Researcher: The surface this binder covers is a helical stretch and the neighbouring strands of a bacterial antibiotic biosynthesis monooxygenase. The design is a 76-residue minibinder.

The target sequence is: MNKNIDTTKTISLYGFLRPKKGYEEELRKSLLSLVQPTRSEEGSLIYNVHEEKDGSFFLYEVWRSQEDLDKHWQQPYLKNFMSKVEILLDEKVAYSGKLISGLSD

The starting binder is: SPPNGVDLSDADAAYTRLMRAFMTSDGTREELEEILRHVAAFERAFDLLTPGEQERAAASRAIADAIKRRVERQLQ

The two are predicted to dock like this:
């Protein structure tokens, strides 16, 4: 974790993802495949994938800046995932917010 | 920017704005309609590209098309 993070510029994201019926395992594998490449981006501060009892997922992400998040959305591995979203996802809802309490150690 | 057109960097910027709208959407009608405005802006930029530039931006176009179909279904 970079200790010199300017939290006035960070972006927090929470996303809820419901898979289409029959695509639960494929979505699970696809989301997990994003973890290592995403965490390797300098701008990714937190990138956690959570599985719910009904087979849905939620992600919690903190990015260093909007510019870093924009770079993330341009990554070929993410575009590859995005190309499958219509097949895999039944529902997607997301929220964003500004971190006001600082990052925990 | 080209004097009389749009280049690949303009299409990439429009794609980025579309992704901001889509990836932070709360699913309300207002947010869904905003996504469609960004889709339209990306489509306009994409349509002005040369064929070679369009080929290089094909992945972004396919993603924009998928987003459009999803949002249109949600708005019915």
């Amino acid at each position: 974790m970079n200790k010199n993070i300017d939290t006035t510029k960070t972006i927090s994201l929470y996303g809820f993802l419901r898979p289409k019926k029959g695509y639960e395992e494929e979505l699970r594998k696809s989301l997990l495949s994003l973890v290592q490449p995403t965490r390797s981006e300098e701008g990714s501060l937190i990138y956690n994938v959570h599985e719910e009892k009904d087979g849905s997922f939620f992600l919690y992400e903190v990015w260093r800046s909007q510019e870093d998040l924009d770079k993330h959305w341009q990554q070929p591995y993410l575009k590859n995932f995005m190309s499958k979203v219509e097949i895999l996802l039944d529902e997607k809802v997301a929220y964003s917010g500004k971190l006001i309490s600082g990052l925990s150690d | 920017s080209p004097p009389n057109g749009v280049d690949l960097s303009d299409a990439d910027a429009a794609y980025t704005r579309l992704m901001r709208a889509f990836m932070t959407s709360d699913g309300t009608r207002e947010e869904l309609e905003e996504i469609l405005r960004h889709v339209a802006a990306f489509e306009r930029a994409f349509d002005l590209l040369t064929p070679g530039e369009q080929e290089r931006a094909a992945a972004s176009r396919a993603i924009a098309d998928a987003i459009k179909r999803r949002v249109e279904r949600q708005l019915q």

Modeller: Binder helix 1 lies against target D70, W73, Q74 and M82, the following loop meets the target strand at A94, and helix 3 reaches target K79 and E86. Structures and outcomes alike are computed, so a prediction, not an assay, decides each verdict. Every round is compared with the parent, the best design so far.

Researcher: Take D12T in helix 1, where the binder's aspartate hydrogen-bonds through its backbone to target Q74. Is that predicted to be neutral for binding?

Modeller: Yes, about neutral, so the parent stays. Threonine rests against target Q74 without the hydrogen bond, which suggests that bond is dispensable.

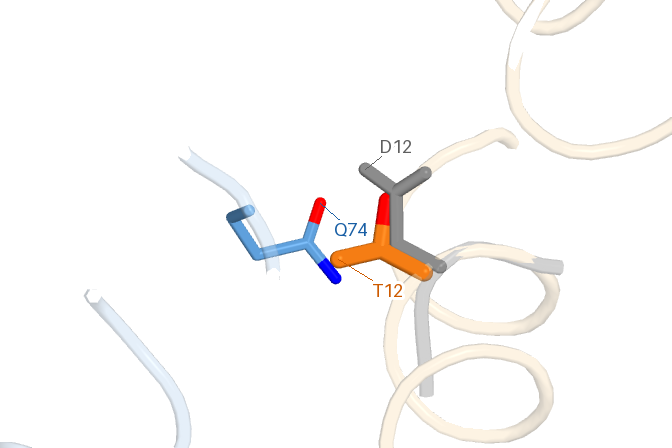
Binder mutation D12T beside target Q74, with the old side chain gray, the new one orange and target residues blue. Throughout, dashed lines are the polar contacts of just the one model drawn; the text counts only contacts that most of the models share.

Researcher: Binder Y15, also in helix 1, leans on target K79. Is the Y15F variant expected to hold on more tightly?

Modeller: Seemingly not; its predicted grip loosens greatly, and it has no reliable placement on the target. Only the hydroxyl is removed, so that group appears important, though the parent's contacts don't explain why.

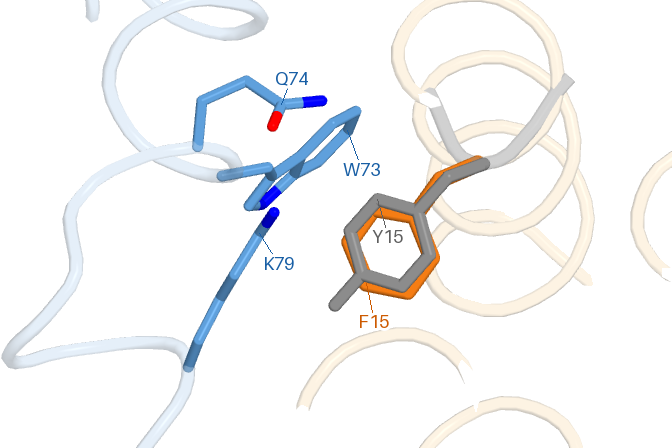
Binder mutation Y15F with target W73, Q74 and K79.

Researcher: Binder R20 in helix 1 lies against target Q66 and W73 and forms a salt bridge with target D70. Does R20V make the modelled binder less effective?

Modeller: Yes, far less effective, with no trustworthy bound arrangement. Valine probably lacks both the reach to cover the tryptophan and the charge to pair with the aspartate.

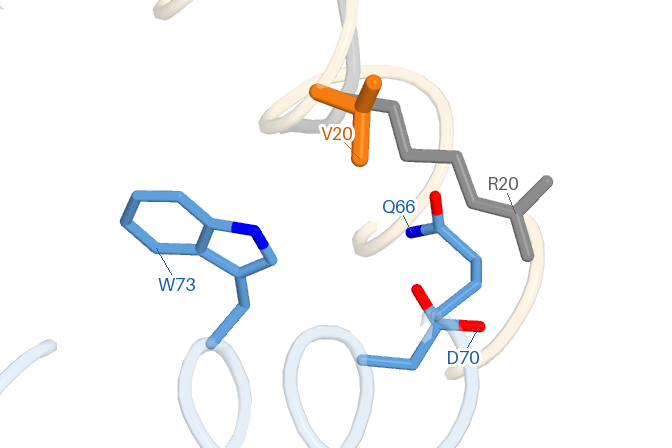
Binder mutation R20V with target Q66, D70 and W73.

Researcher: Binder P2 sits in a loop with no lasting target contact. Suppose I say P2S would impair predicted recognition. True?

Modeller: Not true; predicted recognition stays about steady, and the parent is kept. Serine makes no lasting contact either. Binder M19 and M23 lose their packing against target M82, apparently at little cost here.

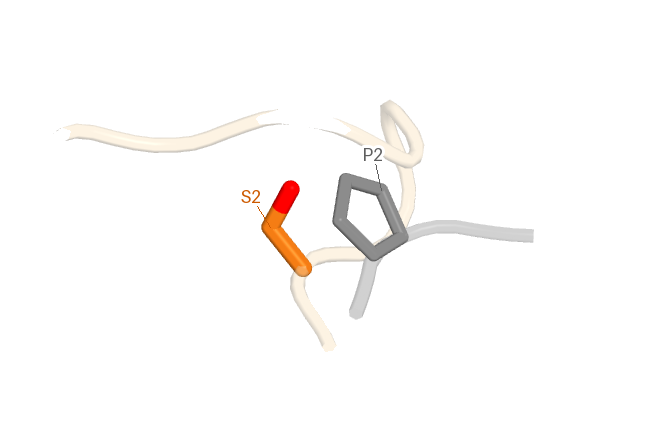
Binder mutation P2S, with no target residue near enough to draw.

Researcher: In helix 3, binder S60 hydrogen-bonds to target K79. Is S60Q computed to be neutral?

Modeller: No, it's predicted to be detrimental. Glutamine bonds to target Q74 instead and only rests against K79, while binder R70 loses its packing against target L89. A longer side chain may be poorly placed to keep the lysine bond.

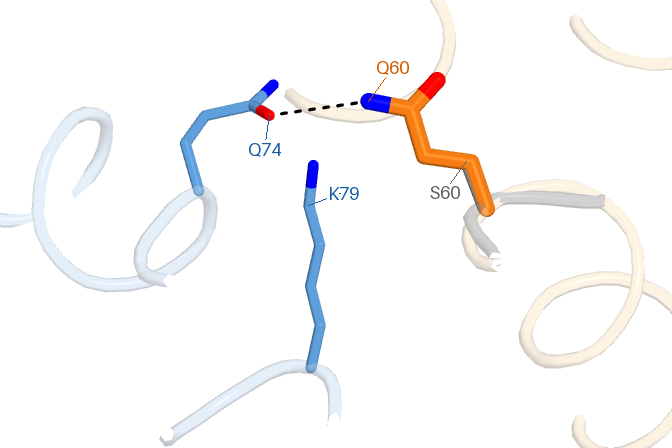
Binder mutation S60Q with target Q74 and K79.

Researcher: Binder M23 in helix 1 nestles against target W73 and M82. Does the M23I variant hold on more tightly in the prediction?

Modeller: Seemingly not; its modelled grip loosens. Isoleucine keeps target W73 and adds a backbone hydrogen bond to target K92, but loses M82. The backbone bond from binder S25 to target A94 also goes, as does binder R70's packing against target L89. Flexible methionine probably fits where a branched side chain cannot.

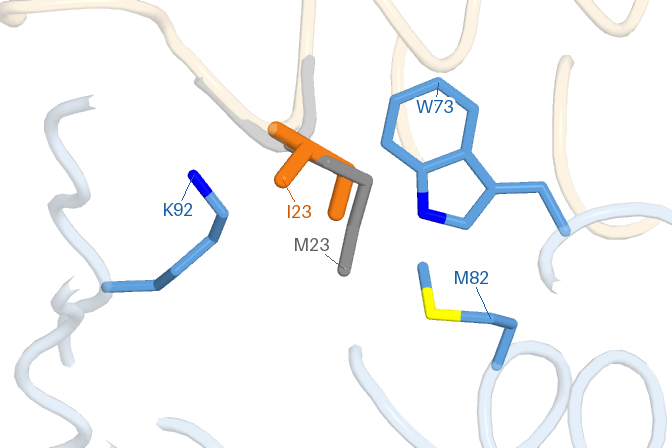
Binder mutation M23I with target W73, M82 and K92.

Researcher: Y15E puts an acid in place of the binder ring that leans on target K79. Is the binder expected to be less effective?

Modeller: Yes, far less effective in the prediction, and no dependable complex emerges. An opposite charge near the lysine seems to be no substitute for tyrosine's ring and hydroxyl.

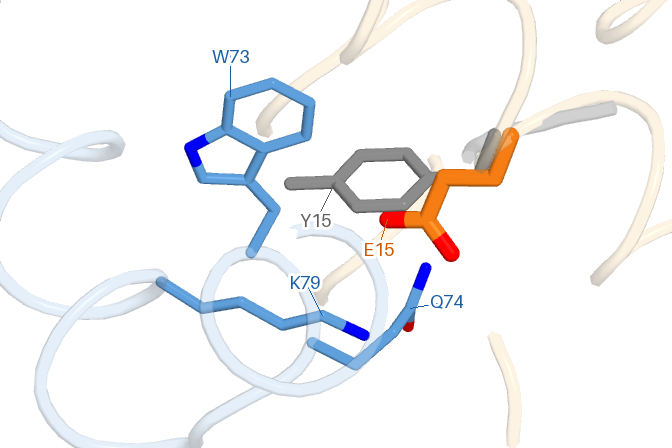
Binder mutation Y15E with target W73, Q74 and K79.

Researcher: S60W replaces the binder serine that bonds to target K79. It would impair modelled recognition: true?

Modeller: True, predicted recognition is severely impaired. The placement is too uncertain to read contacts from. Since glutamine also does worse, this position probably suits a small polar side chain.

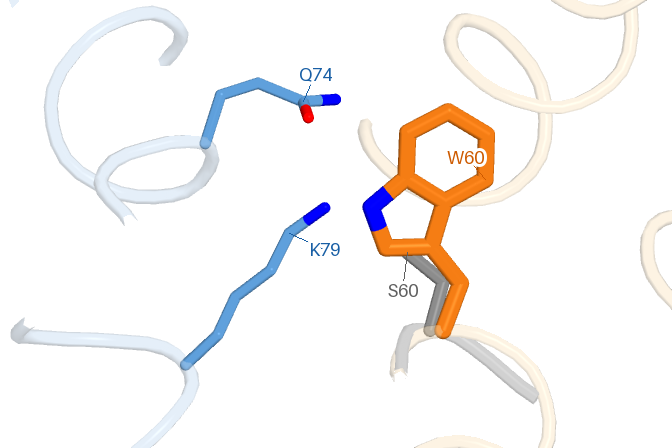
Binder mutation S60W, laid onto the parent's pose, with target Q74 and K79.

Researcher: Binder D26, in the loop after helix 1, touches target Y95. Is D26F neutral as far as predicted binding goes?

Modeller: No, it's computed to be detrimental. Phenylalanine still touches target Y95, but binder S25 loses its backbone bond to target A94, and binder F22 and M23 lose target M82. The bulky ring may displace the loop and the adjoining helix end.

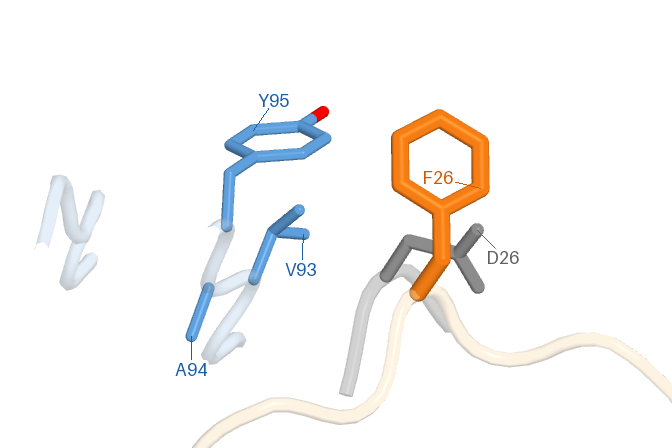
Binder mutation D26F with target V93, A94 and Y95.

Researcher: D26S changes that same binder aspartate beside target Y95. Is this variant predicted to hold on more tightly?

Modeller: Seemingly yes, its computed grip tightens, and D26S is carried into the parent. Serine keeps the target Y95 contact and adds a backbone-to-backbone hydrogen bond with target A94, while binder D12 gains packing against target Q74. A small, uncharged residue may let the loop settle along the strand.

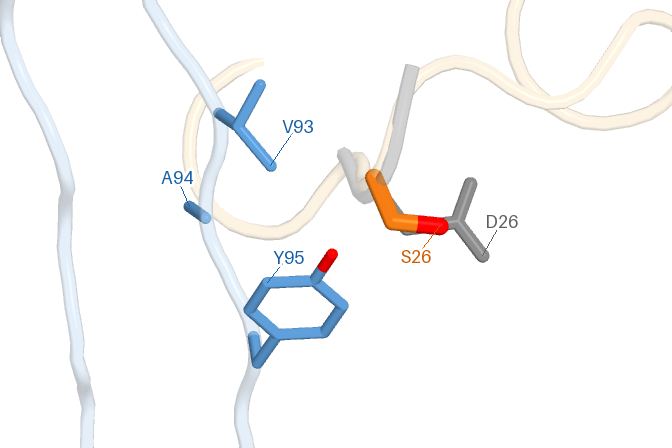
Binder mutation D26S with target V93, A94 and Y95.

Researcher: Binder R70 in helix 3 forms a salt bridge with target E86 and bonds to the backbone of target L89. Does R70Y make the modelled binder less effective?

Modeller: No, it's predicted to be far more effective, and the parent becomes D26S/R70Y. Tyrosine lies against target E86 and E91 and hydrogen-bonds to the backbone of target K92. A rigid ring with a polar tip plausibly suits this junction of helix and strand.

Elsewhere, binder Y15 gains a bond to the target W73 backbone and contact with target Q74, and binder A66 meets target S83. Binder D12 and T16 let go of target Q74.

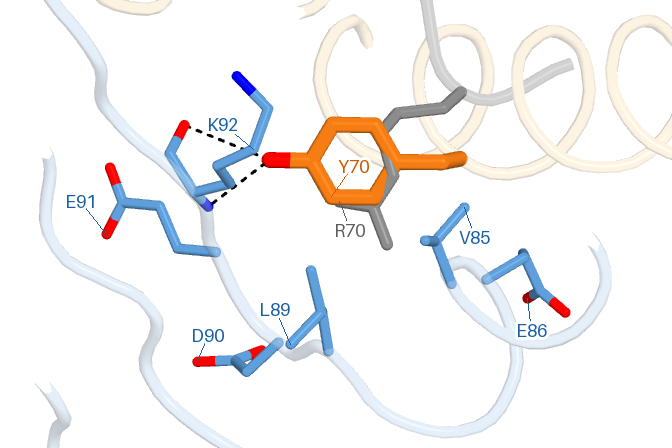
Binder mutation R70Y with target V85, E86, L89, D90, E91 and K92.

Researcher: Binder Y15 now touches target Q74 and K79 and bonds to the target W73 backbone. Is it true that Y15G would impair predicted recognition?

Modeller: True, and the predicted loss is large. Glycine makes no lasting target contact. Binder M23 gains a backbone bond to target K92 and binder I67 meets target M82, but these don't compensate. Losing the ring is the likely cause, and glycine can also destabilize a helix.

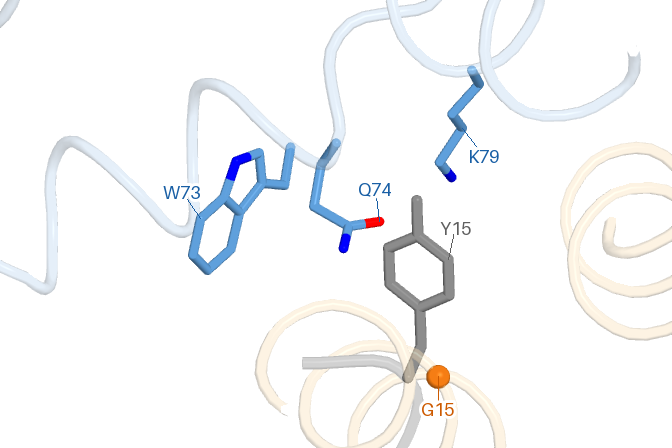
Binder mutation Y15G with target W73, Q74 and K79.

Researcher: What about Y15F on this parent, where the tyrosine contacts target W73, Q74 and K79? Is it computed to be neutral?

Modeller: No, it's detrimental to predicted binding. The ring still touches target Q74 and K79, but the bond to the W73 backbone disappears. That again points to the hydroxyl, though this bond cannot be the whole story: the starting design lacks it and also suffers from Y15F.

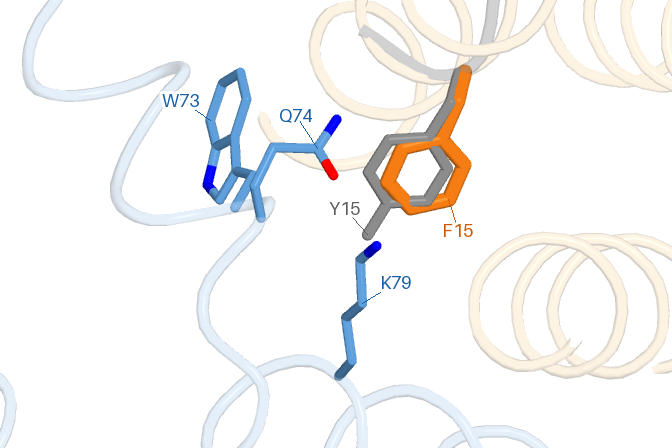
Binder mutation Y15F beside target W73, Q74 and K79.

Researcher: In this parent, binder R69 in helix 3 lies against target E86 and forms a salt bridge with it. Is the R69A variant expected to grip more tightly?

Modeller: Seemingly not; its predicted grip stays similar, so the parent keeps arginine. Alanine still touches target E86, binder R73 gains packing there, and binder Y15 gains packing against target W73. The lost salt bridge appears to contribute little.

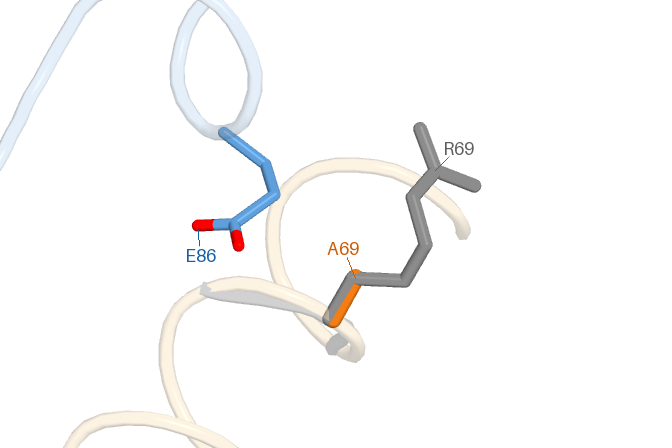
Binder mutation R69A with target E86.

Researcher: Binder Y70 covers target E86 and E91 and bonds to the target K92 backbone. Does Y70K leave the binder less effective in the prediction?

Modeller: Yes, it's modelled as far less effective. Lysine only grazes target D90 and E91. Binder Y15 loses target W73 and Q74, and binder A66 loses target S83, although binder D12 and T16 bond to target Q74 again and binder M23 meets target K92. A flexible positive side chain apparently cannot replace the ring, even among acidic neighbours.

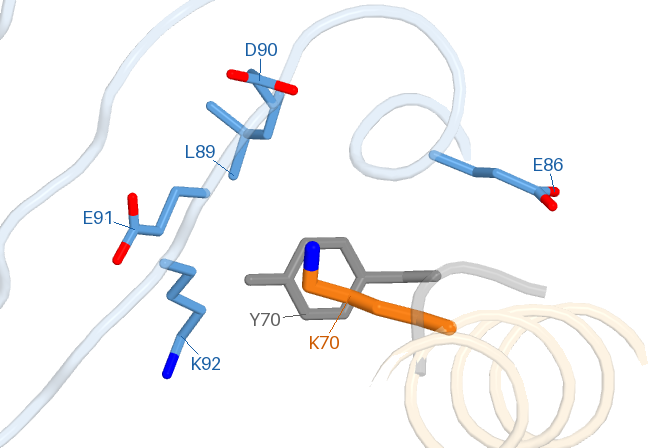
Binder mutation Y70K with target E86, L89, D90, E91 and K92.

Researcher: Y70A replaces the same binder tyrosine against target E86, E91 and K92. Modelled recognition would be impaired: true?

Modeller: True, predicted recognition is impaired. Alanine has no lasting target contact. Binder Y15 and A66 lose the same partners as with lysine, binder D12 and T16 regain their bonds, and A66 now meets target E86. Since the cost is smaller than with lysine, a poorly paired charge may add to the penalty of losing the ring.

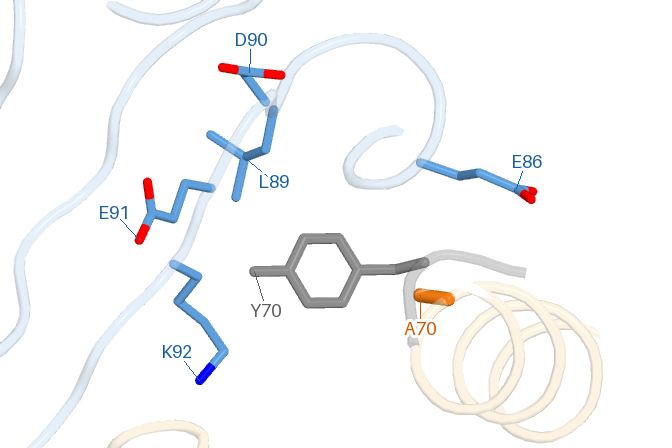
Binder mutation Y70A with target E86, L89, D90, E91 and K92.

Researcher: Binder I63 in helix 3 sits against target K79, M82 and S83. Is I63A predicted to be a neutral change?

Modeller: No, it's predicted to be beneficial, and it joins the parent. Alanine touches only target M82, while binder A59 now reaches target K79. Binder D12 and T16 recover their bonds to target Q74, and binder Y15 gives up its target W73 bond and Q74 contact. Less bulk may let helix 3 sit more comfortably against the target helix.

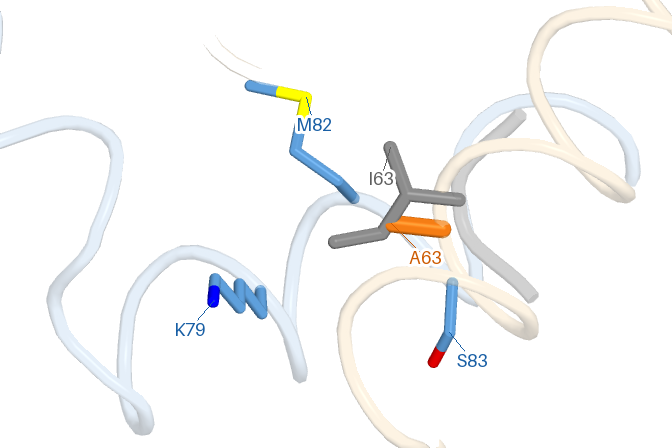
Binder mutation I63A with target K79, M82 and S83.

Researcher: Next door, binder A62 just brushes target S83. Does the A62Q variant hold on more tightly as modelled?

Modeller: Seemingly not; its predicted grip stays similar, and the parent is unchanged. Glutamine also only brushes target S83, so the position probably lies at the rim of the interface.

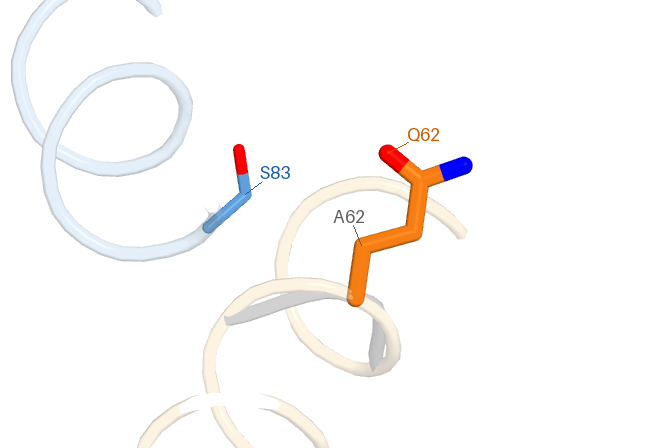
Binder mutation A62Q with target S83.

Researcher: Which design ranks highest overall?

Modeller: D26S/I63A/R70Y, which is predicted to bind far better than the starting design, with a confidently modelled interface.

Its sequence is: SPPNGVDLSDADAAYTRLMRAFMTSSGTREELEEILRHVAAFERAFDLLTPGEQERAAASRAAADAIKRYVERQLQ

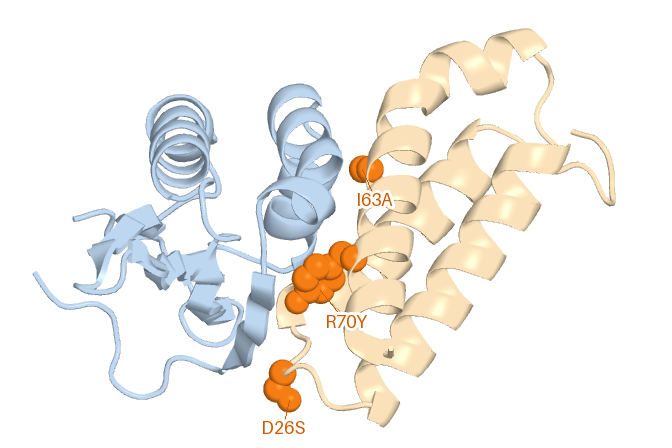
The whole final complex, with the target pale blue, the binder pale orange and the side chains changed by D26S/I63A/R70Y as orange spheres.

Researcher: What does this target want from a binder?

Modeller: In binder helix 1, the predictions favor tyrosine at 15, hydroxyl included, against target K79, and arginine at 20 to cover target W73 and pair with D70. They prefer methionine to isoleucine at 23, which joins binder M19 and F22 over the hydrophobic patch formed by target W73 and M82.

In the binder loop, they favor a small serine at 26, with S25 bonded backbone to backbone with target A94. Binder S26's own bond to that strand is absent from the best design, so fit may matter more than the extra bond. In helix 3, they favor serine at 60, alanine at 63 and tyrosine at 70, reaching the target K92 backbone. Binder positions 2, 12, 62 and 69 each tolerate the one mutation tried.

The predictions argue against replacing either of those tyrosines, putting valine at binder position 20 or adding bulk at 26 or 60. They also discourage choosing a residue for opposite charge alone, as both glutamate at 15 and lysine at 70 rank far below tyrosine.